# Antibody Fv variants against a Clostridium DJ-1/PfpI domain-containing protein

Target, a DJ-1/PfpI domain-containing protein from Clostridium: MKTKGNLLGAICAGPRFLAKAGVLNDVKYTTSIINWTETHVQNFKEEDPFPRQNFIVDRVVRDKNVITAQGYAFIDFAVEILDYFDGFEDEEDKNNFIKITKGI

Starting Fv, numbered sequentially along each chain: VH: EVQLVESGGGLVQPGGSLRLSCAASGFDGVFDFMHWVRQAPGKGLEWVARIFLFVQFKRYADSVKGRFTISADTSKNTAYLQMNSLRAEDTAVYYCARIVFSMFIIHLGLDYWGQGTLVTVSS VL: DIQMTQSPSSLSASVGDRVTITCRASQDIDDKSKRHLAWYQQKPGKAPKLLIYWAFLQYSGVPSRFSGSGSGTDFTLTISSLQPEDFATYYCQQTVRKEPTFGQGTKVEIK

Backbone model:
């Protein structure tokens, strides 16, 4: 996986693939896989691949070129992609867009 | 097989209007960007507008702001450029181009381009 | 706005020559997390093609003779051994702020 210089994004359980590629070792991240359960061990035949010291409990996390999100946070994920391309004037503009788009 | 096809170019008088279409096929990403880039005869590339398809967030070059509108119909996999109050300096080949999100990766460049459609603004 | 200035505006070279094209940004665009500098090749009558992104990463299918380098405000595209199919116009582009701006282009002609 060519990770340098690209914007990387994974949502829900998708961050597991970034973890296995070593991408999450150097960045803060989030995932819907809050804990590595006995079921995960049985299903994937591996121990927890996530660097849990970097795990953040949040809807979406962007650190450097990596965006990760909970499975329900599609709009938050999309907003962070747009923000990476310098789409907003400032934080108020970004927050107002989120509020309007989510209908809150 | 992926493809972008522009249409709608032609000859129009100054002050007139024209609508360009960019039909996309073979793309299934929802987090893609669509761009319009133009090239005046014998000149370089000039970025015109972009739209982030998922939330339809739009951005324009200062030279076209207020006169051009970018839009997309995701159900038809088609982007549009509505051009109003056309000027002679808008004469160019208009390309659509796409930034694609695939396999956890967005390349930070325009991955795919159409073949262009010529717009001529002349009396 | 960030202006991109390419140099030279044109050049003529022989097959096998090493060719270097420069691109200078009016502001520093080299940010460890946002190095948004791309190079495109455009042949007469054709749409541009992406060659290099992230200043030095080759896009899929691009021949190894094309390489990019640079940082800060100064960036370079190098063609290590020019081939007949490489005569074209080359453009740099940045997307750090506001408008994703292109350089004016560099025309490469084969002697």

All structures and binding effects described here are computed predictions, not measurements.

## CDR-H3 and its neighbouring loops

VH F101→Y — predicted call: much worse. The phenylalanine packs against target G9 and F77, whereas the tyrosine variant yields no reliable pose. The added hydroxyl may lack room or a polar partner here.

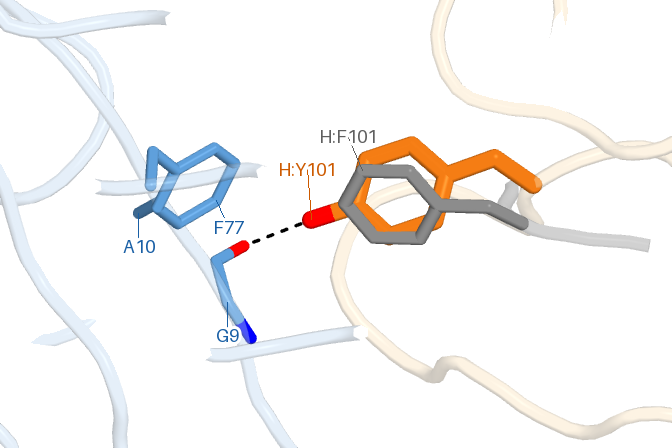
VH F101→Y beside target G9, A10 and F77, with the old side chain gray, the new one orange and target residues blue. These views use one predicted model apiece and draw its polar contacts as dashes; the description keeps to bonds found in a majority of the models.

Predicted engagement of the target by the VL Q58→E variant persists essentially unchanged. The glutamine has no lasting contact and the glutamate only grazes target K2, probably too little for the opposite charges to matter.

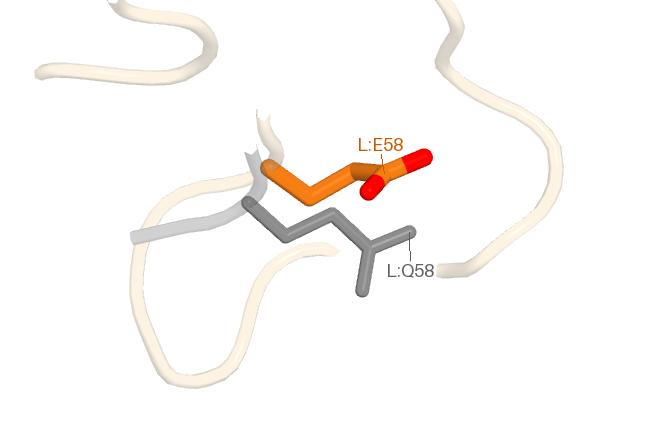
VL Q58→E, with no target residue near enough to draw.

Assuming the binder acquires VH F101→I and VL Q58→E, the complex is expected to be less stable. The model cannot place this variant with confidence. Since VL Q58→E is neutral alone, suspicion falls on the isoleucine, which replaces the flat ring against target G9 and F77 with a shorter, branched chain.

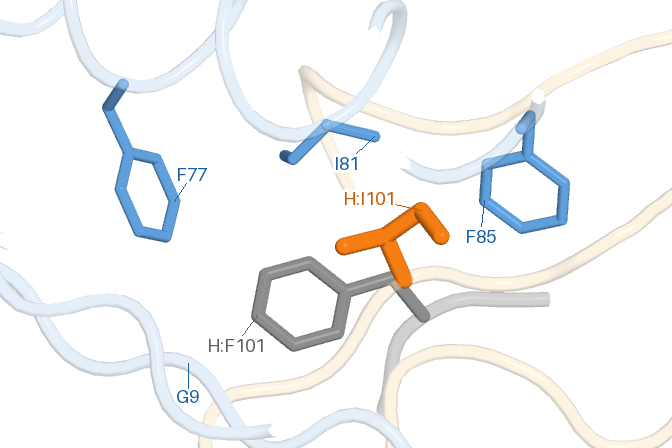
VH F101→I with target G9, F77, I81 and F85.

The predicted binding outcome for VH V55→S with VH F101→I, relative to the current lead, is a large loss. Again no dependable pose emerges. Serine may give up the valine's hydrophobic contact with target F97, compounding the loss of the ring, but its effect is not isolated.

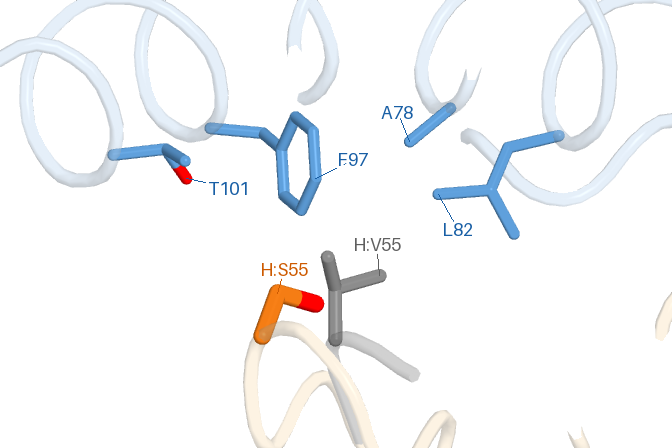
VH V55→S with target A78, L82, F97 and T101.

## CDR-H2 and the patch around target F88

VH F57→I — predicted call: much worse. The ring spans target L82, G87, F88 and F97, and the variant has no well-defined pose. Isoleucine is hydrophobic too, so size and shape probably matter here.

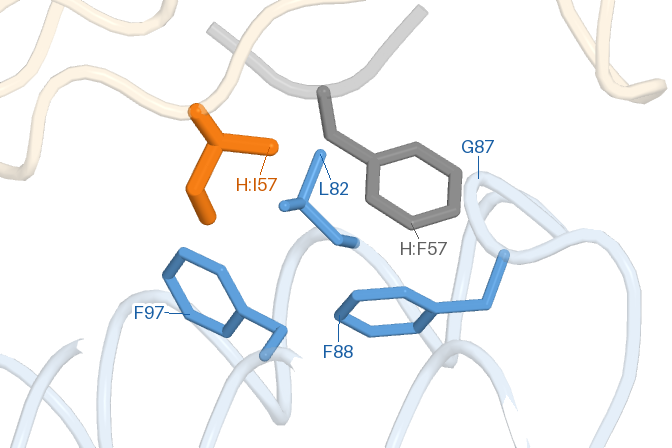
VH F57→I with target L82, G87, F88 and F97.

Modelled engagement by the variant combining VH F57→I and VL V96→Y wanes sharply. The pose remains unresolved. A larger residue at VL 96, where valine only brushes target D86, does not make up for the missing ring.

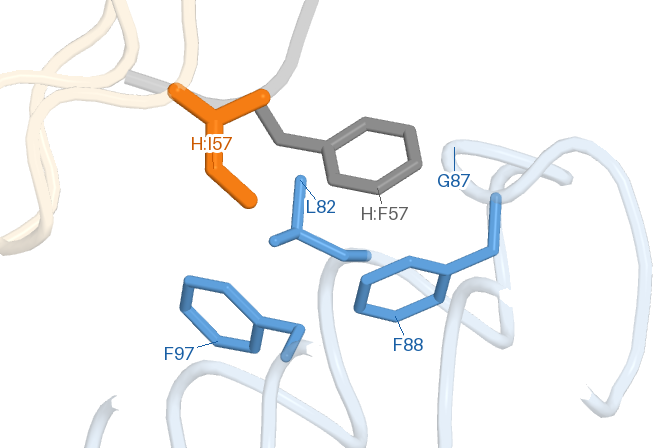
VH F57→I in the double variant, with target L82, G87, F88 and F97.

## The rim at target Y84 and G5

Assuming the binder acquires VL S33→K, the complex is predicted to be less stable. The serine has a backbone hydrogen bond with target Y84, while the lysine keeps no steady contact. A long, charged side chain may shift CDR-L1 out of position. The starting design remains the current lead.

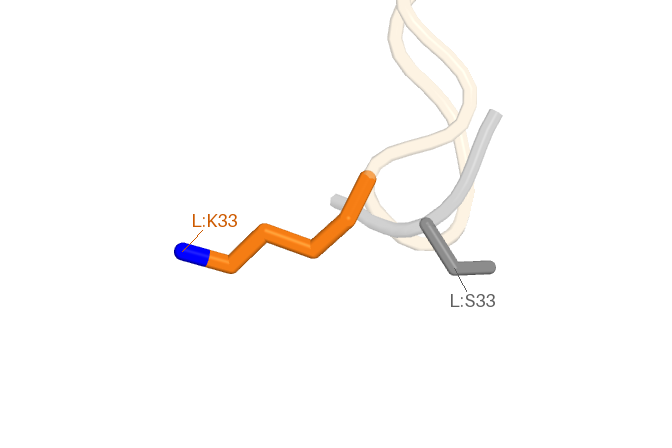
VL S33→K, with the old binder overlaid on the new pose and no target residue near enough to draw.

The computed binding outcome for VH R50→Y with VL W54→S, against the current lead, is a gain. At VH 50, a hydrogen bond to the backbone of target F85 gives way to a glancing contact with G87. At VL 54, serine keeps the tryptophan's packing on target G5 and adds a hydrogen bond to its backbone, which a glycine leaves accessible.

Elsewhere, VL L57 meets target G5, VH F104 reaches G14, and VL K98 forms a salt bridge with D86. Neither substitution can take sole credit, and both are carried forward in the current lead.

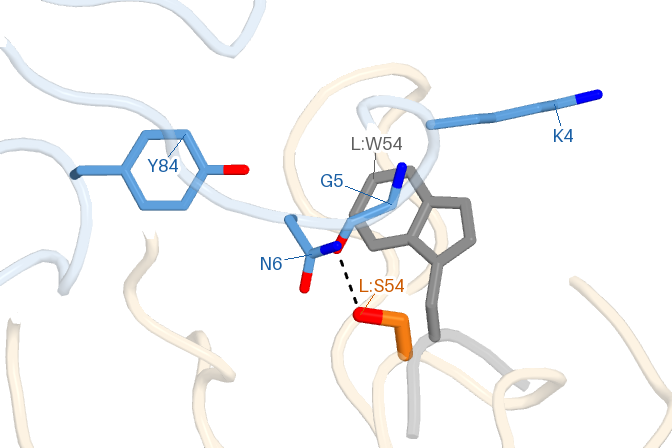
VL W54→S with target K4, G5, N6 and Y84.

VH Y50→F with VH I99→V — predicted call: worse. Position 50 loses its faint touch on target G87, and valine, one carbon shorter, gives up the isoleucine's packing on F85. VH F33 also leaves target F85, and VH F101 leaves G9 and F77. These two small trims seem to loosen the hydrophobic core, though their shares are unknown.

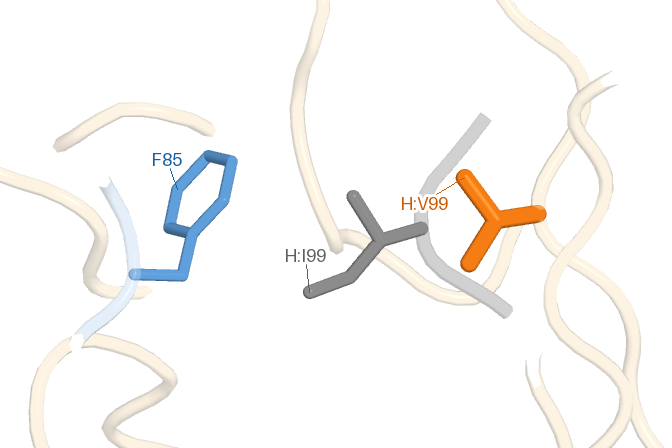
VH I99→V with target F85.

Predicted engagement by the VL K34→R variant stays about level. Both residues pack on target Y84 and hold a positive charge near target R62. Arginine adds a hydrogen bond to the Y84 backbone without evident benefit, so the current lead keeps lysine.

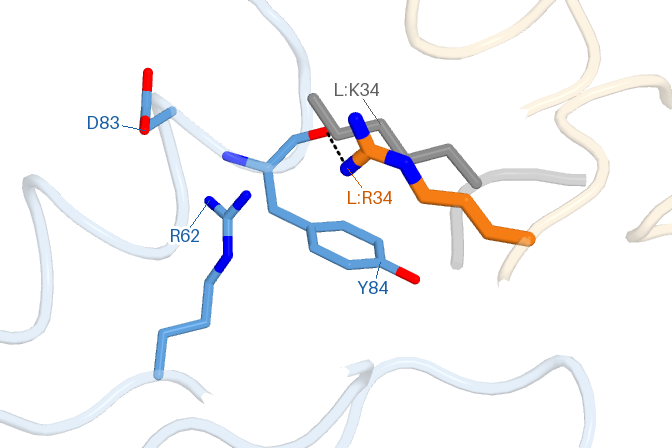
VL K34→R with target R62, D83 and Y84.

## The hydrophobic face from target F74 to F85

Assuming the binder acquires VH F52→L and VH F101→T, the modelled complex will be less stable. VH F52 covers target A78, I81 and L82, but leucine holds only L82. Threonine keeps neither of the ring's contacts with target G9 and F77. VH F33 also loses target I81 and F85, and the salt bridge from VH R59 to target E89 disappears. Either smaller side chain could contribute.

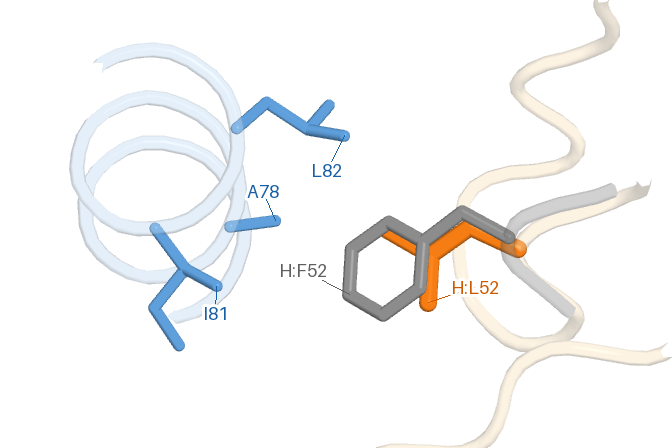
VH F52→L with target A78, I81 and L82.

The predicted binding outcome for VH F33→Y, compared with the current lead, is a loss. Phenylalanine packs on target I81, L82 and F85, and tyrosine on L82 alone. VH F31, F54 and I99 each shed a contact too, suggesting that accommodating the hydroxyl disturbs the whole cluster.

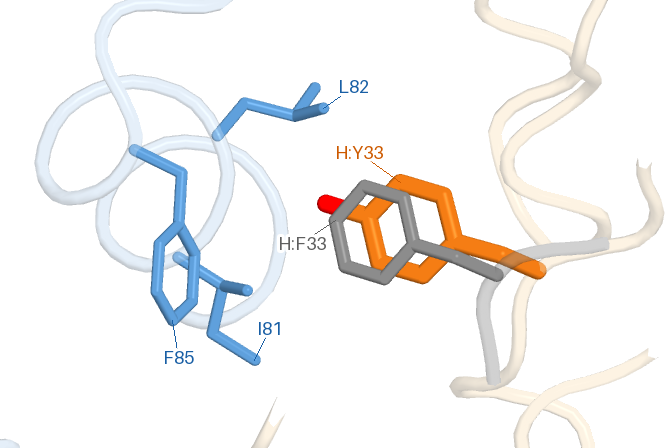
VH F33→Y with target I81, L82 and F85.

VH F101→M — predicted call: worse. Methionine gives up target G9 and F77 and merely skims I81. Together with the tyrosine, isoleucine and threonine variants, this suggests that the site needs a flat, wholly nonpolar ring.

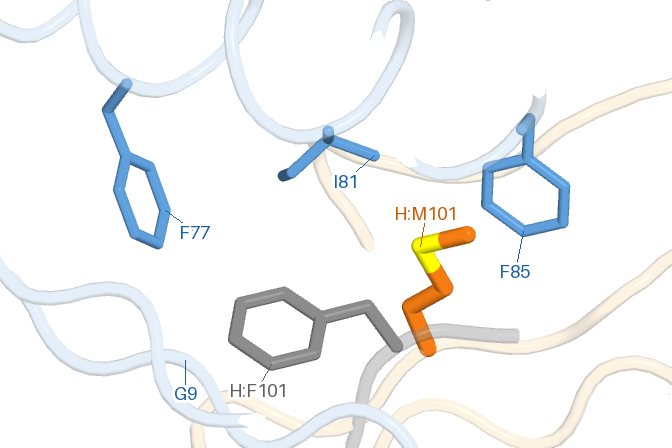
VH F101→M with target G9, F77, I81 and F85.

Computed engagement by the variant with VH F31→S and VH Y50→G falls steeply. Serine loses all the ring's packing on target F77, A78 and I81, and glycine loses the light contact with G87. VL D31 also comes near the like-charged target D86. The missing phenylalanine is a plausible cause, but glycine could also unsettle CDR-H2.

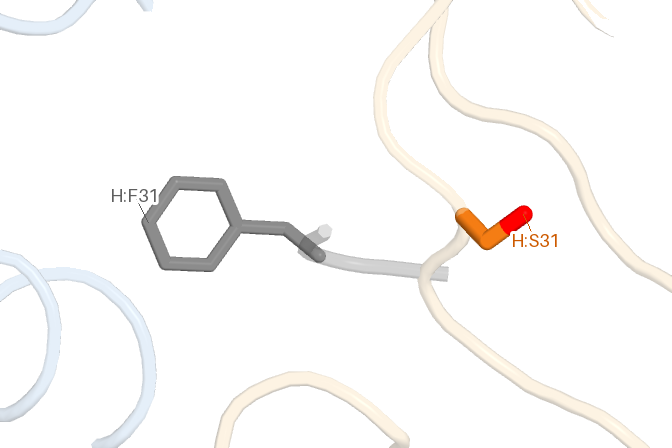
VH F31→S, with the old binder overlaid on the new pose and no target residue near enough to draw.

Assuming the binder acquires VH F31→L alone, the complex is expected to be less stable. Leucine retains target F77 but not A78 or I81, and the neighbouring VH F33 slips off I81 and F85. The ring's breadth appears to matter as well as its hydrophobicity.

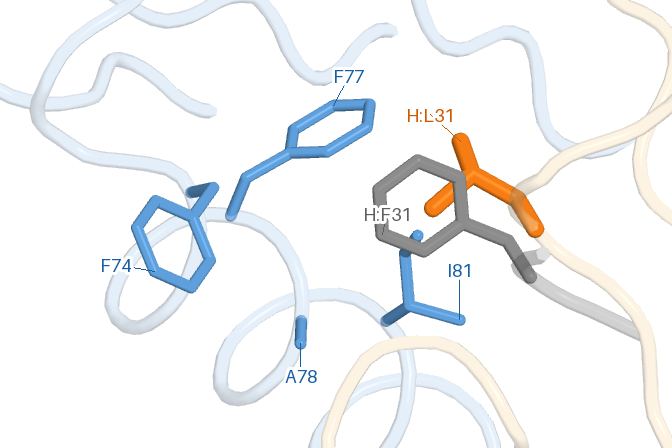
VH F31→L with target F74, F77, A78 and I81.

The predicted binding outcome for VH F57→I, now set against the current lead with VH Y50 and VL S54, is a large loss. This time a pose is available: isoleucine keeps target L82 and F97 but misses G87 and F88, while VH F33 and F54 also lose packing. A new salt bridge from VL R97 to target D86 does not compensate. The ring probably serves to bridge the helices and the loop between them.

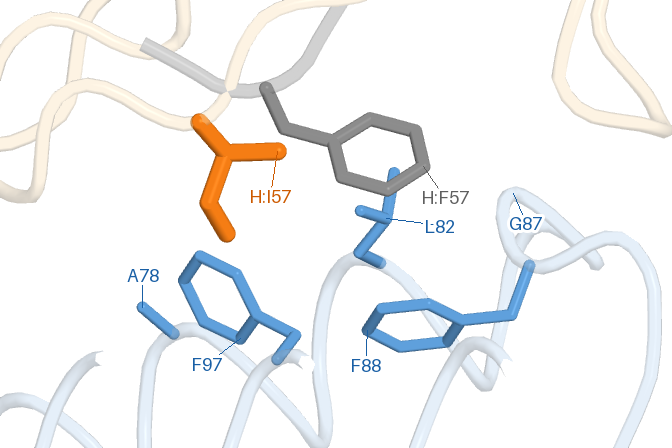
VH F57→I with target A78, L82, G87, F88 and F97.

## CDR-L3 beside target F85

VL T95→I — predicted call: better. Both side chains only graze target F85, and VL K98 loses its salt bridge to target D86 and its hydrogen bond to the F88 backbone. The contacts do not explain the gain. The substitution is carried forward.

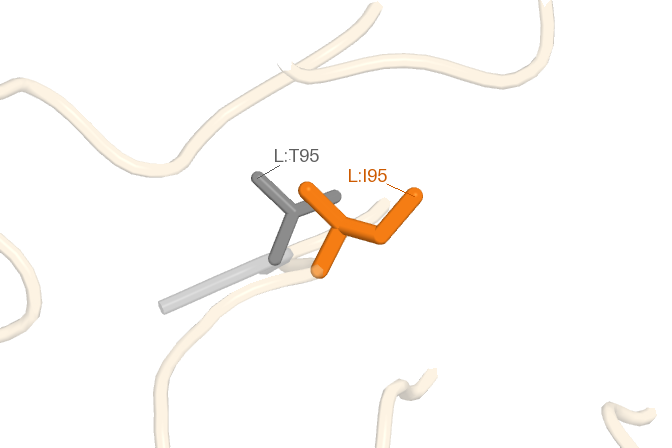
VL T95→I, with no target residue near enough to draw.

## The resulting design

The best design overall carries VH R50→Y, VL W54→S and VL T95→I. It is predicted to bind far better than the starting Fv, with moderate confidence in the modelled interface.

Final sequence: VH: EVQLVESGGGLVQPGGSLRLSCAASGFDGVFDFMHWVRQAPGKGLEWVAYIFLFVQFKRYADSVKGRFTISADTSKNTAYLQMNSLRAEDTAVYYCARIVFSMFIIHLGLDYWGQGTLVTVSS VL: DIQMTQSPSSLSASVGDRVTITCRASQDIDDKSKRHLAWYQQKPGKAPKLLIYSAFLQYSGVPSRFSGSGSGTDFTLTISSLQPEDFATYYCQQIVRKEPTFGQGTKVEIK

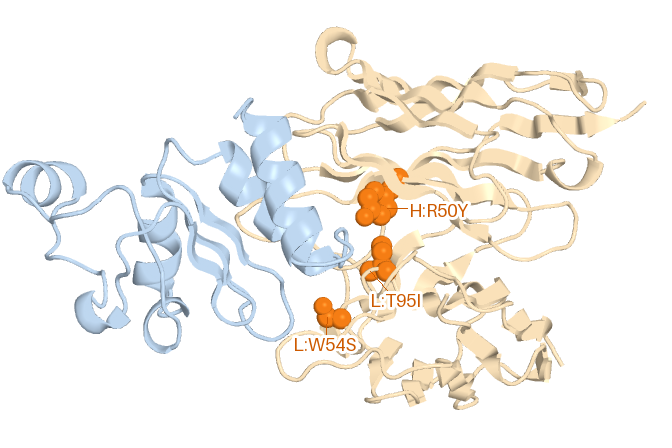
The whole final complex, with the target pale blue, the binder pale orange and the side chains that differ from the start as orange spheres.

## What the target wants from a binder

The predictions favor broad, nonpolar rings on the target's hydrophobic face. VH F31 covers target F77, A78 and I81, VH F33 covers I81, L82 and F85, and VH F101 sits against G9 and F77. VH F57 spans target L82, G87, F88 and F97. Every variant that replaces one of these four is predicted to bind less well. VH F52, V55 and I99 also look worth keeping, although they are changed only in pairs.

In the model, VH F104 and I106 add hydrophobic packing and backbone hydrogen bonds to target G9 and L7, respectively, but no variant tests them.

The predicted gains come from positions outside the phenylalanine cluster: a small hydrogen-bonding serine at VL 54 beside target G5, together with tyrosine at VH 50, and isoleucine at VL 95. The predictions argue against shrinking the core rings, adding a hydroxyl at VH 33 or 101, or placing lysine at VL 33. They also give little reason to expect that an extra polar contact at the rim will improve binding by itself or replace lost packing.